# Swapping residues in a nanobody against a DUF4156 protein

Target, a DUF4156 domain-containing protein from Gammaproteobacteria (possibly one domain of it): MKKIIAGLALTLITSVSYAETFSCTTYSDGKAAEEKQKVNASKKAVAESKAASRLKKAGVKFDYVDCK

Starting nanobody (VHH): QVQLVESGGGLVQAGGSLRLSCAASGRTDSIYANGWFRQAPGKEREFVAAIAWISDTTYYADSVKGRFTISRDNAKNTVYLQMNSLKPEDTAVYYCAAGTRRYGRLTEANTYDYWGQGTQVTVSS

Backbone model:
């Protein structure tokens, strides 16, 4: 009688937070910047916060960002 | 719905200082920018100062640069206008404004969809 040794397949269920890639437009003085940022985030507000932080660290003057 | 209430206006001698406050209530989480505008009798309302909440970028009218400072305190939902070296020409009703729709220039009145009732500032010579 052959015993089938079922190997313990440890399925690593990684908790993947769903993240979307947002295209973030920077606005200054009523004008949209031509180049957009690509930002991974779980939702629009998080993407906008990340995009704004990058601009602030880079010393860019802007009014707001809009991520879609 | 956002409500804005200005305070801190009054009578001051030329060269003096005043600090205006604008307390916001209601759905303040929607505010992305605040502005101060003023209107003297017989004149059009004019831009004074603005601040973008997310960037802390500020704008000032040329007539007030170096004398006025806009700031905000997020914990209190309050925006301030510190007015130093006041001149008789600064005499006006000062209006606080809040923008909740992201469009336009922060220096333009049409950008703002909520307004306070105004506070009188009078600078005597």
């Amino acid at each position: 009688m052959k015993k089938i040794i079922a190997g313990l397949a440890l399925t690593l269920i990684t908790s993947v937070s769903y993240a979307e890639t947002f295209s973030c437009t920077t606005y200054s003085d009523g004008k949209a910047a031509e180049e957009k940022q690509k930002v991974n985030a779980s939702k629009k507000a998080v993407a906008e916060s990340k995009a704004a932080s990058r601009l602030k660290k880079a010393g860019v003057k802007f009014d707001y960002v809009d991520c879609k | 719905q956002v409500q804005l209430v200005e305070s801190g206006g009054g009578l001051v001698q030329a060269g003096g200082s005043l600090r205006l406050s604008c307390a916001a209530s209601g759905r303040t989480d929607s505010i992305y920018a605040n502005g101060w505008f003023r209107q003297a009798p017989g004149k059009e309302r004019e831009f004074v100062a603005a601040i973008a909440w997310i960037s802390d970028t500020t704008y000032y009218a040329d007539s007030v640069k170096g004398r006025f400072t806009i700031s905000r305190d997020n914990a209190k939902n309050t925006v301030y206008l510190q007015m130093n070296s006041l001149k008789p020409e600064d005499t006006a009703v000062y209006y606080c404004a809040a923008g909740t729709r992201r469009y336009g220039r922060l220096t333009e009145a049409n950008t703002y969809d909520y307004w306070g009732q105004g506070t009188q500032v009078t600078v005597s010579s």

The site on the target combined helical residues (K44, E48, S49, A52, K56), strand residues (Y27, S28, and D63 to D66) and loop residues (D29, G30, K61, F62). The nanobody approached it mainly with CDR2 and CDR3, two of its three binding loops. Numbering runs sequentially along each chain and follows no antibody scheme.

All structures and outcomes here are model predictions, and none has been checked by experiment. Each variant was made from the best design so far and compared with it.

## 1. Positions 53 and 105

The first variant swapped W to G at position 53 in CDR2 and R to T at position 105 in CDR3. W53 had no consistent contact with the target, while R105 lay against target D29 in a salt bridge.

The pair was predicted to be damaging and was dropped. The model could not place the variant with confidence. Threonine is short and uncharged, so losing the pairing with D29 was a plausible cause, although the glycine could also have contributed.

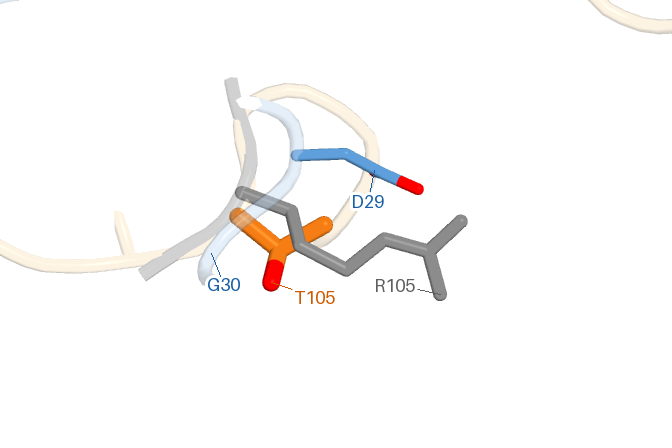
R to T at position 105 near target D29 and G30, with the old side chain gray, the new one orange and the target's residues blue. Dashes in these pictures mark polar contacts in a single prediction; some don't hold up in repeat predictions, and the text doesn't count them.

## 2. Positions 58 and 105

T to Y at position 58 in CDR2 was combined with R to M at position 105. T58 only grazed target K61, and R105 held the salt bridge to target D29.

Predicted binding was much weaker, with no reliable pose, and neither swap was kept. Methionine has much of arginine's length but none of its charge, which may suit an aspartate poorly. The added bulk at 58 was another possible cause.

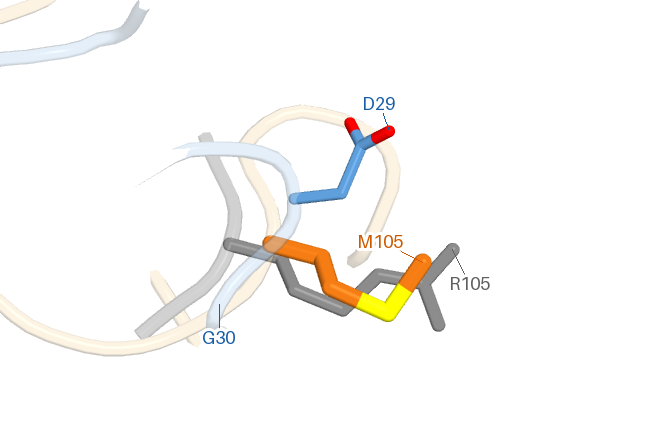
R to M at position 105, with target D29 and G30.

## 3. Positions 53 and 103

This variant paired W to G at position 53, which had no lasting target contact, with Y to T at position 103 in CDR3. Y103 hydrogen-bonded to target Y64 through its backbone.

The swaps were predicted to be tolerated but brought no gain, so the starting design stayed. T103 made the same bond, which needs no particular side chain, and G53 remained out of contact. Both rings seemed dispensable, pointing to position 105 as the likelier problem in variant 1.

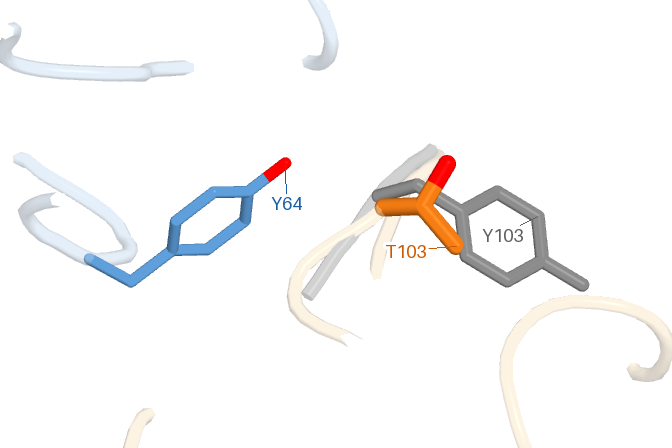
Y to T at position 103, beside target Y64.

## 4. Positions 56 and 102

The swaps were D to E at position 56 in CDR2 and R to E at position 102 in CDR3. Binder D56 had no regular partner. R102 formed a salt bridge with target E48, rested on Y64 and hydrogen-bonded to the backbone of V65.

The variant scored far below the starting design and was discarded. No dependable pose emerged. Reversing the charge at 102 would put an acid near target E48 and D66, a likelier explanation than the conservative swap at 56.

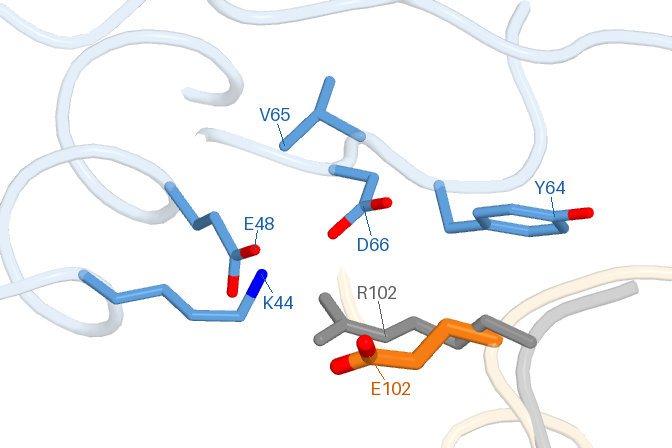
R to E at position 102, overlaid on the earlier pose, with target K44, E48, Y64, V65 and D66.

## 5. Positions 55 and 105

S to E at position 55 in CDR2 came with R to F at position 105. S55 sat against target F62 and hydrogen-bonded to its backbone, while R105 paired with target D29.

The combination was computed to be strongly unfavorable and was set aside. Its placement was uncertain. Glutamate may have been too large for serine's spot, and phenylalanine offers an aspartate no opposite charge; either could have been enough.

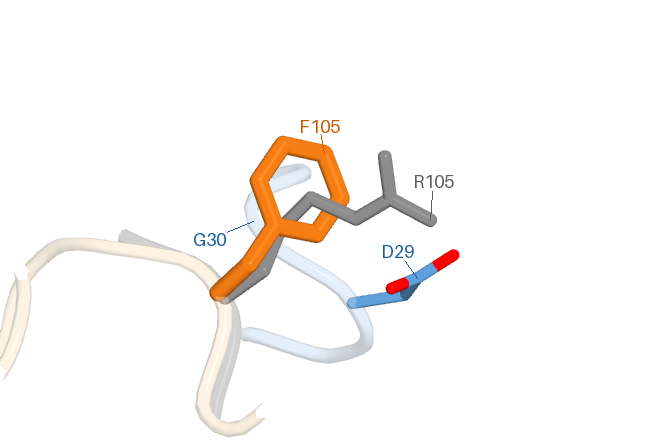
R to F at position 105, overlaid on the earlier pose, with target D29 and G30.

## 6. Positions 55 and 58

Both swaps fell in CDR2: S to H at position 55 and T to S at position 58. The old serine bonded to the backbone of target F62, and the old threonine just brushed target K61.

This variant was predicted to bind much worse and was not retained. The model found no convincing arrangement. Since the swap at 58 was mild and peripheral, crowding by the histidine ring seemed the more probable cause.

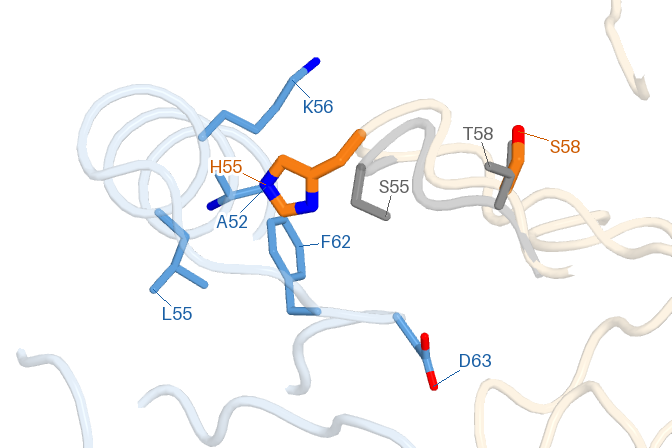
S to H at position 55 and T to S at position 58, overlaid on the earlier pose, with target A52, L55, K56, F62 and D63.

## 7. Position 106

A single swap, L to W at position 106 in CDR3, replaced a leucine that leaned on target D63.

It was predicted to be highly damaging, and leucine stayed. There was no trustworthy pose to inspect. Binder A52 and Y59 also gathered around target D63, so the space may have fitted leucine's shape too closely to accept a broad, rigid indole.

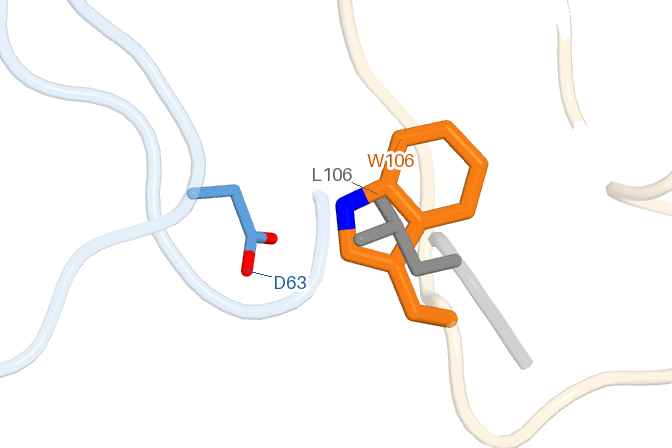
L to W at position 106, next to target D63.

## 8. Positions 57 and 106

T to A at position 57 in CDR2 accompanied L to V at position 106. T57 lay against target K61 and hydrogen-bonded to the backbone of F62, while L106 touched target D63.

Predicted binding was weaker, and the pair was dropped. The complex could not be modelled confidently. Both swaps shortened a contacting side chain and may have loosened the fit, but their effects could not be separated.

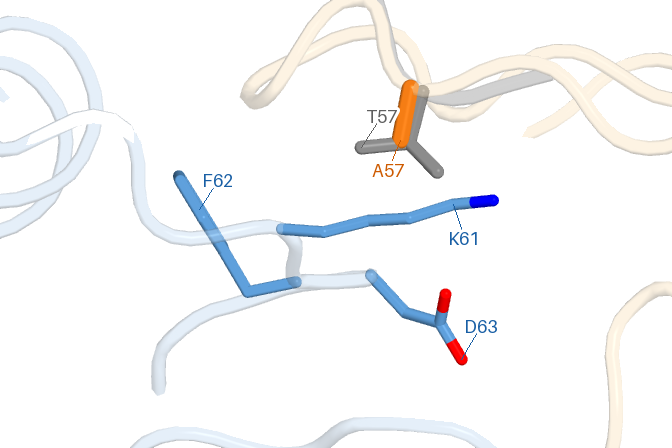
T to A at position 57, with target K61, F62 and D63.

## 9. Positions 55 and 58

This variant carried S to Y at position 55 and T to D at position 58. S55 was bonded to the backbone of target F62, and T58 sat at the fringe of target K61.

It scored far below the starting design and was abandoned. Its position on the target was unresolved. Tyrosine, like histidine, probably needed more room than 55 offered, though the new acid at 58 may have shared the blame.

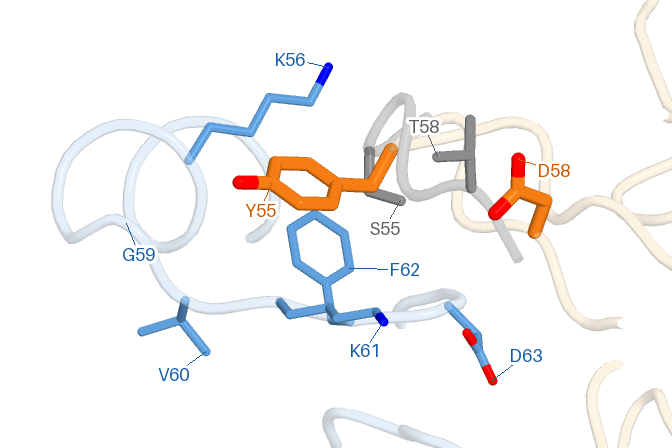
S to Y at position 55 and T to D at position 58, with target K56, G59, V60, K61, F62 and D63.

## 10. Position 55

S to D at position 55 was tried alone, replacing the hydroxyl that bonded to the backbone of target F62.

The swap was computed to be very unfavorable, so serine stayed. No credible pose was found, and here the loss belonged to position 55 alone. Aspartate is larger than serine, cannot normally donate a side-chain hydrogen bond and would bring negative charge near target D63. All four replacements were consistent with a snug site suited to a small, neutral hydroxyl.

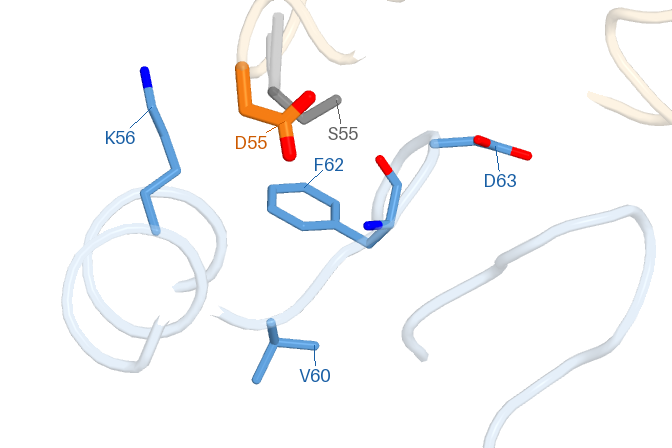
S to D at position 55, overlaid on the earlier pose, with target K56, V60, F62 and D63.

## 11. Position 57

The swap was T to Q at position 57, where threonine touched target K61 and bonded to the backbone of F62.

Glutamine was predicted to be tolerated, scoring about level with the starting design, which remained in place. Q57 kept the contact with K61 but lost the hydrogen bond. That bond therefore appeared dispensable, at least with a polar side chain still lying along the lysine.

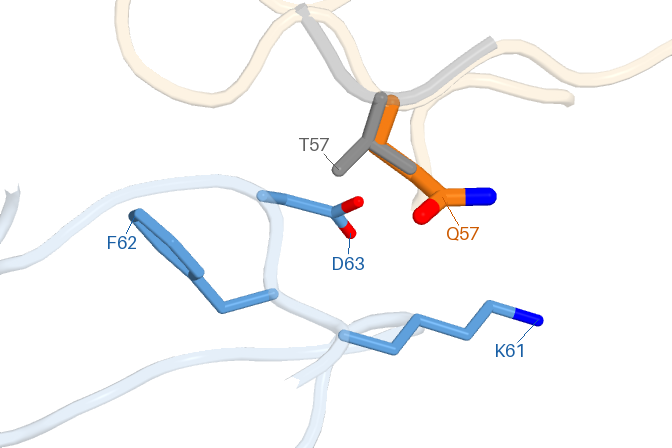
T to Q at position 57, with target K61, F62 and D63.

## 12. Positions 57 and 104

T to I at position 57 was joined by G to H at position 104 in CDR3. T57 contacted target K61 and F62, whereas G104 only skimmed target G30 and Y64.

The variant was predicted to bind far worse and was discarded. It had no well-defined pose. Glutamine had already managed without the bond to F62, so the cause may have been isoleucine's nonpolar bulk, or a histidine where the loop needed glycine's compactness and flexibility.

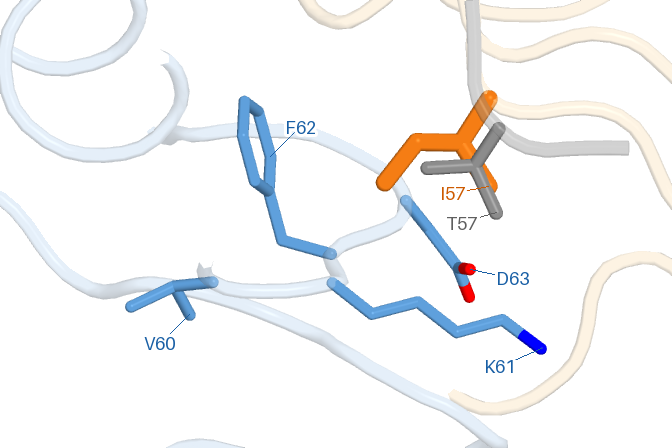
T to I at position 57, with target V60, K61, F62 and D63.

## 13. Positions 59 and 103

The swaps were Y to R at position 59 in CDR2 and Y to G at position 103. Y59 rested on target K61 and D63 and hydrogen-bonded to D63. Y103 made its backbone bond to target Y64.

The pair was predicted to be advantageous, and this variant became the best design so far. R59 formed a salt bridge with target D63 and a hydrogen bond to S28, despite lying near the like charge of K61. G103 lost the backbone bond and only brushed target Y27, G30 and Y64.

Elsewhere, binder A33 met target Y64, I54 reached target E48, and S55 gained a bond to the backbone of target D63. The new charge pair was a plausible source of the gain, but glycine may also have let CDR3 settle differently, and neither swap was tested alone.

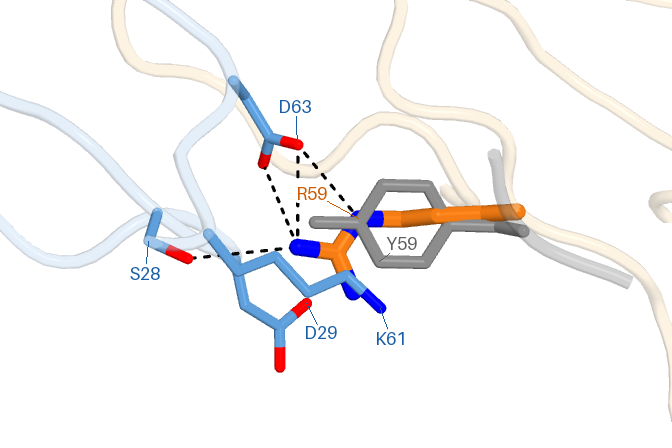
Y to R at position 59, with target S28, D29, K61 and D63.

## 14. Position 102

R to Y at position 102 was made on the design carrying R59 and G103. There, R102 formed salt bridges with target E48 and D66, lay against Y64 and D66, and bonded to the backbone of V65. It also sat near the positive charge of target K44.

Predicted binding was much weaker, and the swap was not kept. The model settled on no reliable pose. In this background, a neutral ring apparently could not make up for the lost charge pairing.

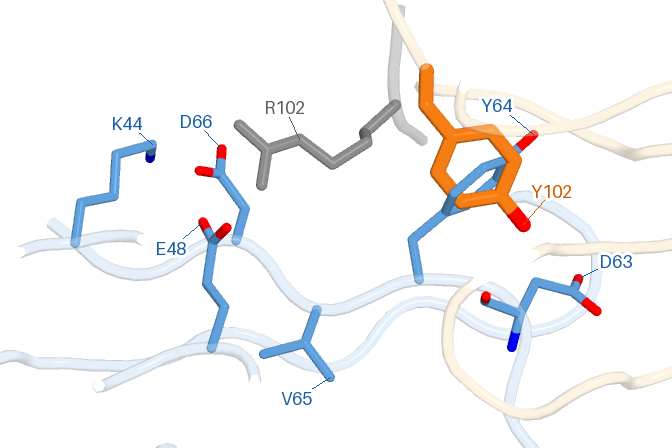
R to Y at position 102, overlaid on the earlier pose, with target K44, E48, D63, Y64, V65 and D66.

## 15. Positions 32 and 102

Y to K at position 32 in CDR1 was combined with R to Y at position 102. Y32 lay against target Y64, and R102 bridged to target E48 and D66.

This variant scored above the best design so far and replaced it. K32 still rested on Y64, while Y102 hydrogen-bonded to E48 and lay against E48, V65 and D66. Binder G104 gained a backbone bond to target Y64. Binder A33 lost its contact with Y64, R59 its bond to target S28, and R105 its salt bridge with target D29.

Since Y102 alone had been damaging, K32 made the difference in this pairing, although its contacts did not show why. It may have restored positive charge near an acidic surface, or left more room for the ring at 102.

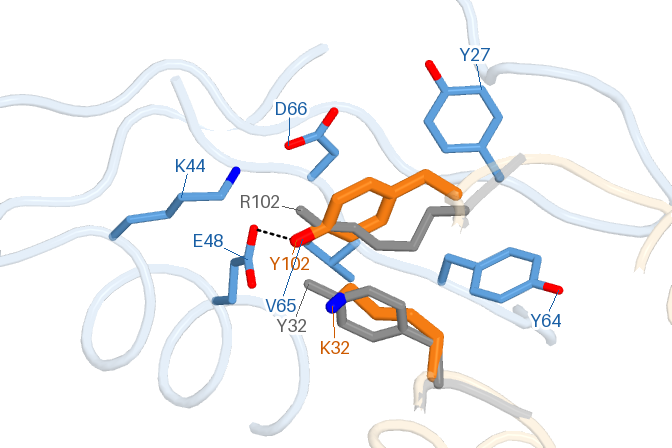
R to Y at position 102 and Y to K at position 32, with target Y27, K44, E48, Y64, V65 and D66.

## 16. Positions 102 and 106

With K32 and Y102 now in place, the swaps were Y to F at position 102 and L to F at position 106. Y102 bonded to target E48 and touched V65 and D66, while L106 leaned on target D63.

The pair was computed to be highly unfavorable and was dropped. No secure placement emerged. F102 lacked the hydroxyl for bonding to E48, and F106 put a ring where tryptophan had fared badly, so either could have been responsible.

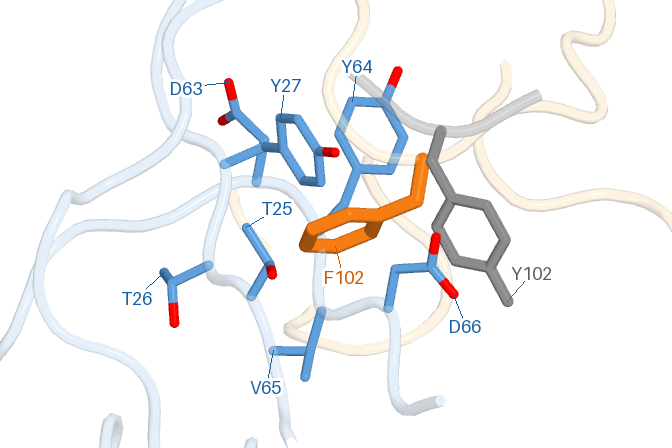
Y to F at position 102, overlaid on the earlier pose, with target T25, T26, Y27, D63, Y64, V65 and D66.

## 17. Positions 101 and 104

Two CDR3 swaps came together: R to I at position 101 and G to S at position 104. R101 had only a glancing contact with target Y64, to which G104 bonded through its backbone.

The variant was predicted to bind much worse and was set aside. Its pose was uncertain. As with histidine, a side chain at 104 may have disturbed a backbone shape that favored glycine, though losing the charge at 101 could also have mattered.

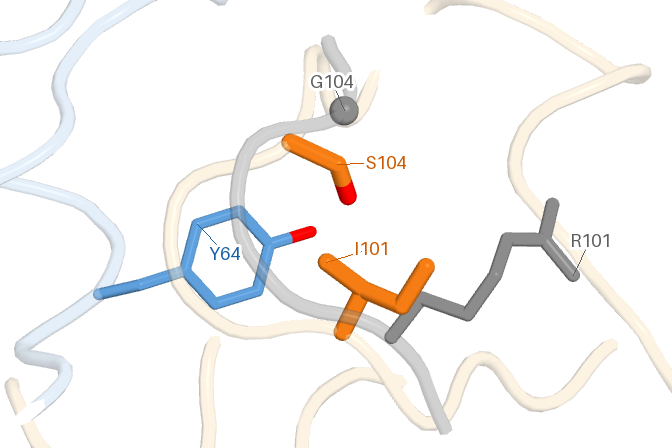
G to S at position 104 and R to I at position 101, overlaid on the earlier pose, with target Y64.

## 18. Position 34

The swap was N to M at position 34 in CDR1, where asparagine had no persistent contact with the target.

It was predicted to be advantageous and was kept. M34 also stayed out of contact, but binder R105 regained its salt bridge with target D29 and gave up a hydrogen bond to that residue's backbone. The contacts did not readily explain the gain. This position commonly points into a nanobody's core, so methionine may have supported the loops from within.

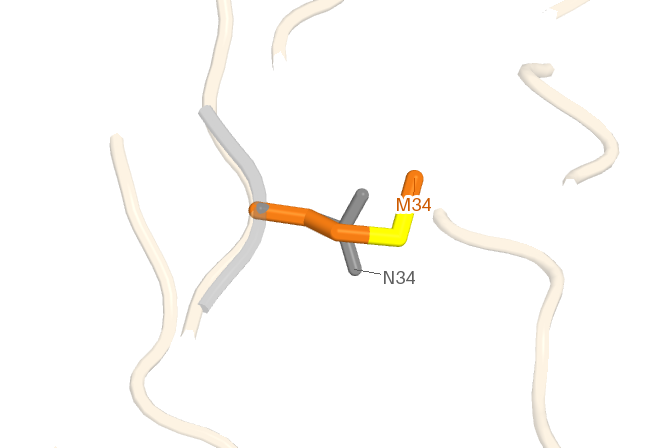
N to M at position 34, with no target residue near enough to be drawn.

## The best design

Variant 18 was the best overall. It carried K32, M34, R59, Y102 and G103, and scored far above the starting design, with a moderately confident predicted interface.

Final nanobody: QVQLVESGGGLVQAGGSLRLSCAASGRTDSIKAMGWFRQAPGKEREFVAAIAWISDTTRYADSVKGRFTISRDNAKNTVYLQMNSLKPEDTAVYYCAAGTRYGGRLTEANTYDYWGQGTQVTVSS

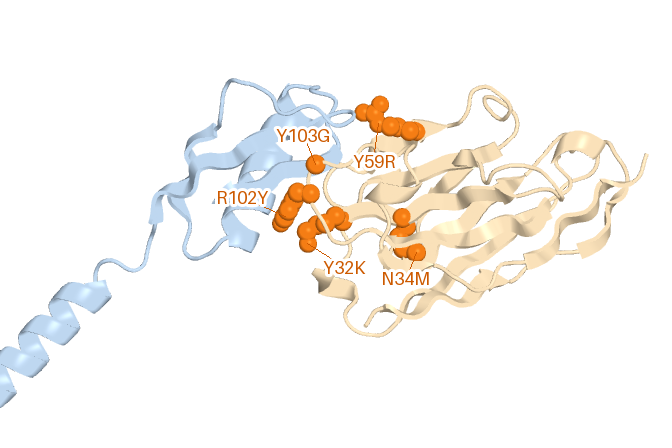
The whole final complex, with the target pale blue, the binder pale orange and the side chains that differ from the start as orange spheres.

## What this target wants from a binder

The predictions favored a binder built around the target's stretch from K61 to D66. In CDR2, they favored a small, neutral serine at 55, bonded to the backbone of target F62 and D63, and a polar threonine or glutamine at 57 beside target K61. Arginine at 59 paired with target D63, though its benefit was seen only together with G103. Binder I54 rested on the target helix at E48 and A52, and binder D56 paired with target K56.

In CDR3, position 102 suited a hydrogen-bond donor facing target E48: arginine, or tyrosine when accompanied by K32 against target Y64. Position 103 needed no ring. The predictions favored leucine at 106 against target D63 and, on evidence from paired swaps only, glycine at 104 and arginine at 105 beside target D29. Away from the interface, methionine was preferred to asparagine at 34.

The clearest things to avoid were aspartate at 55, tryptophan at 106 and tyrosine at 102 without K32. Paired swaps also argued against bulky residues at 55, an acid at 102 and uncharged residues at 105.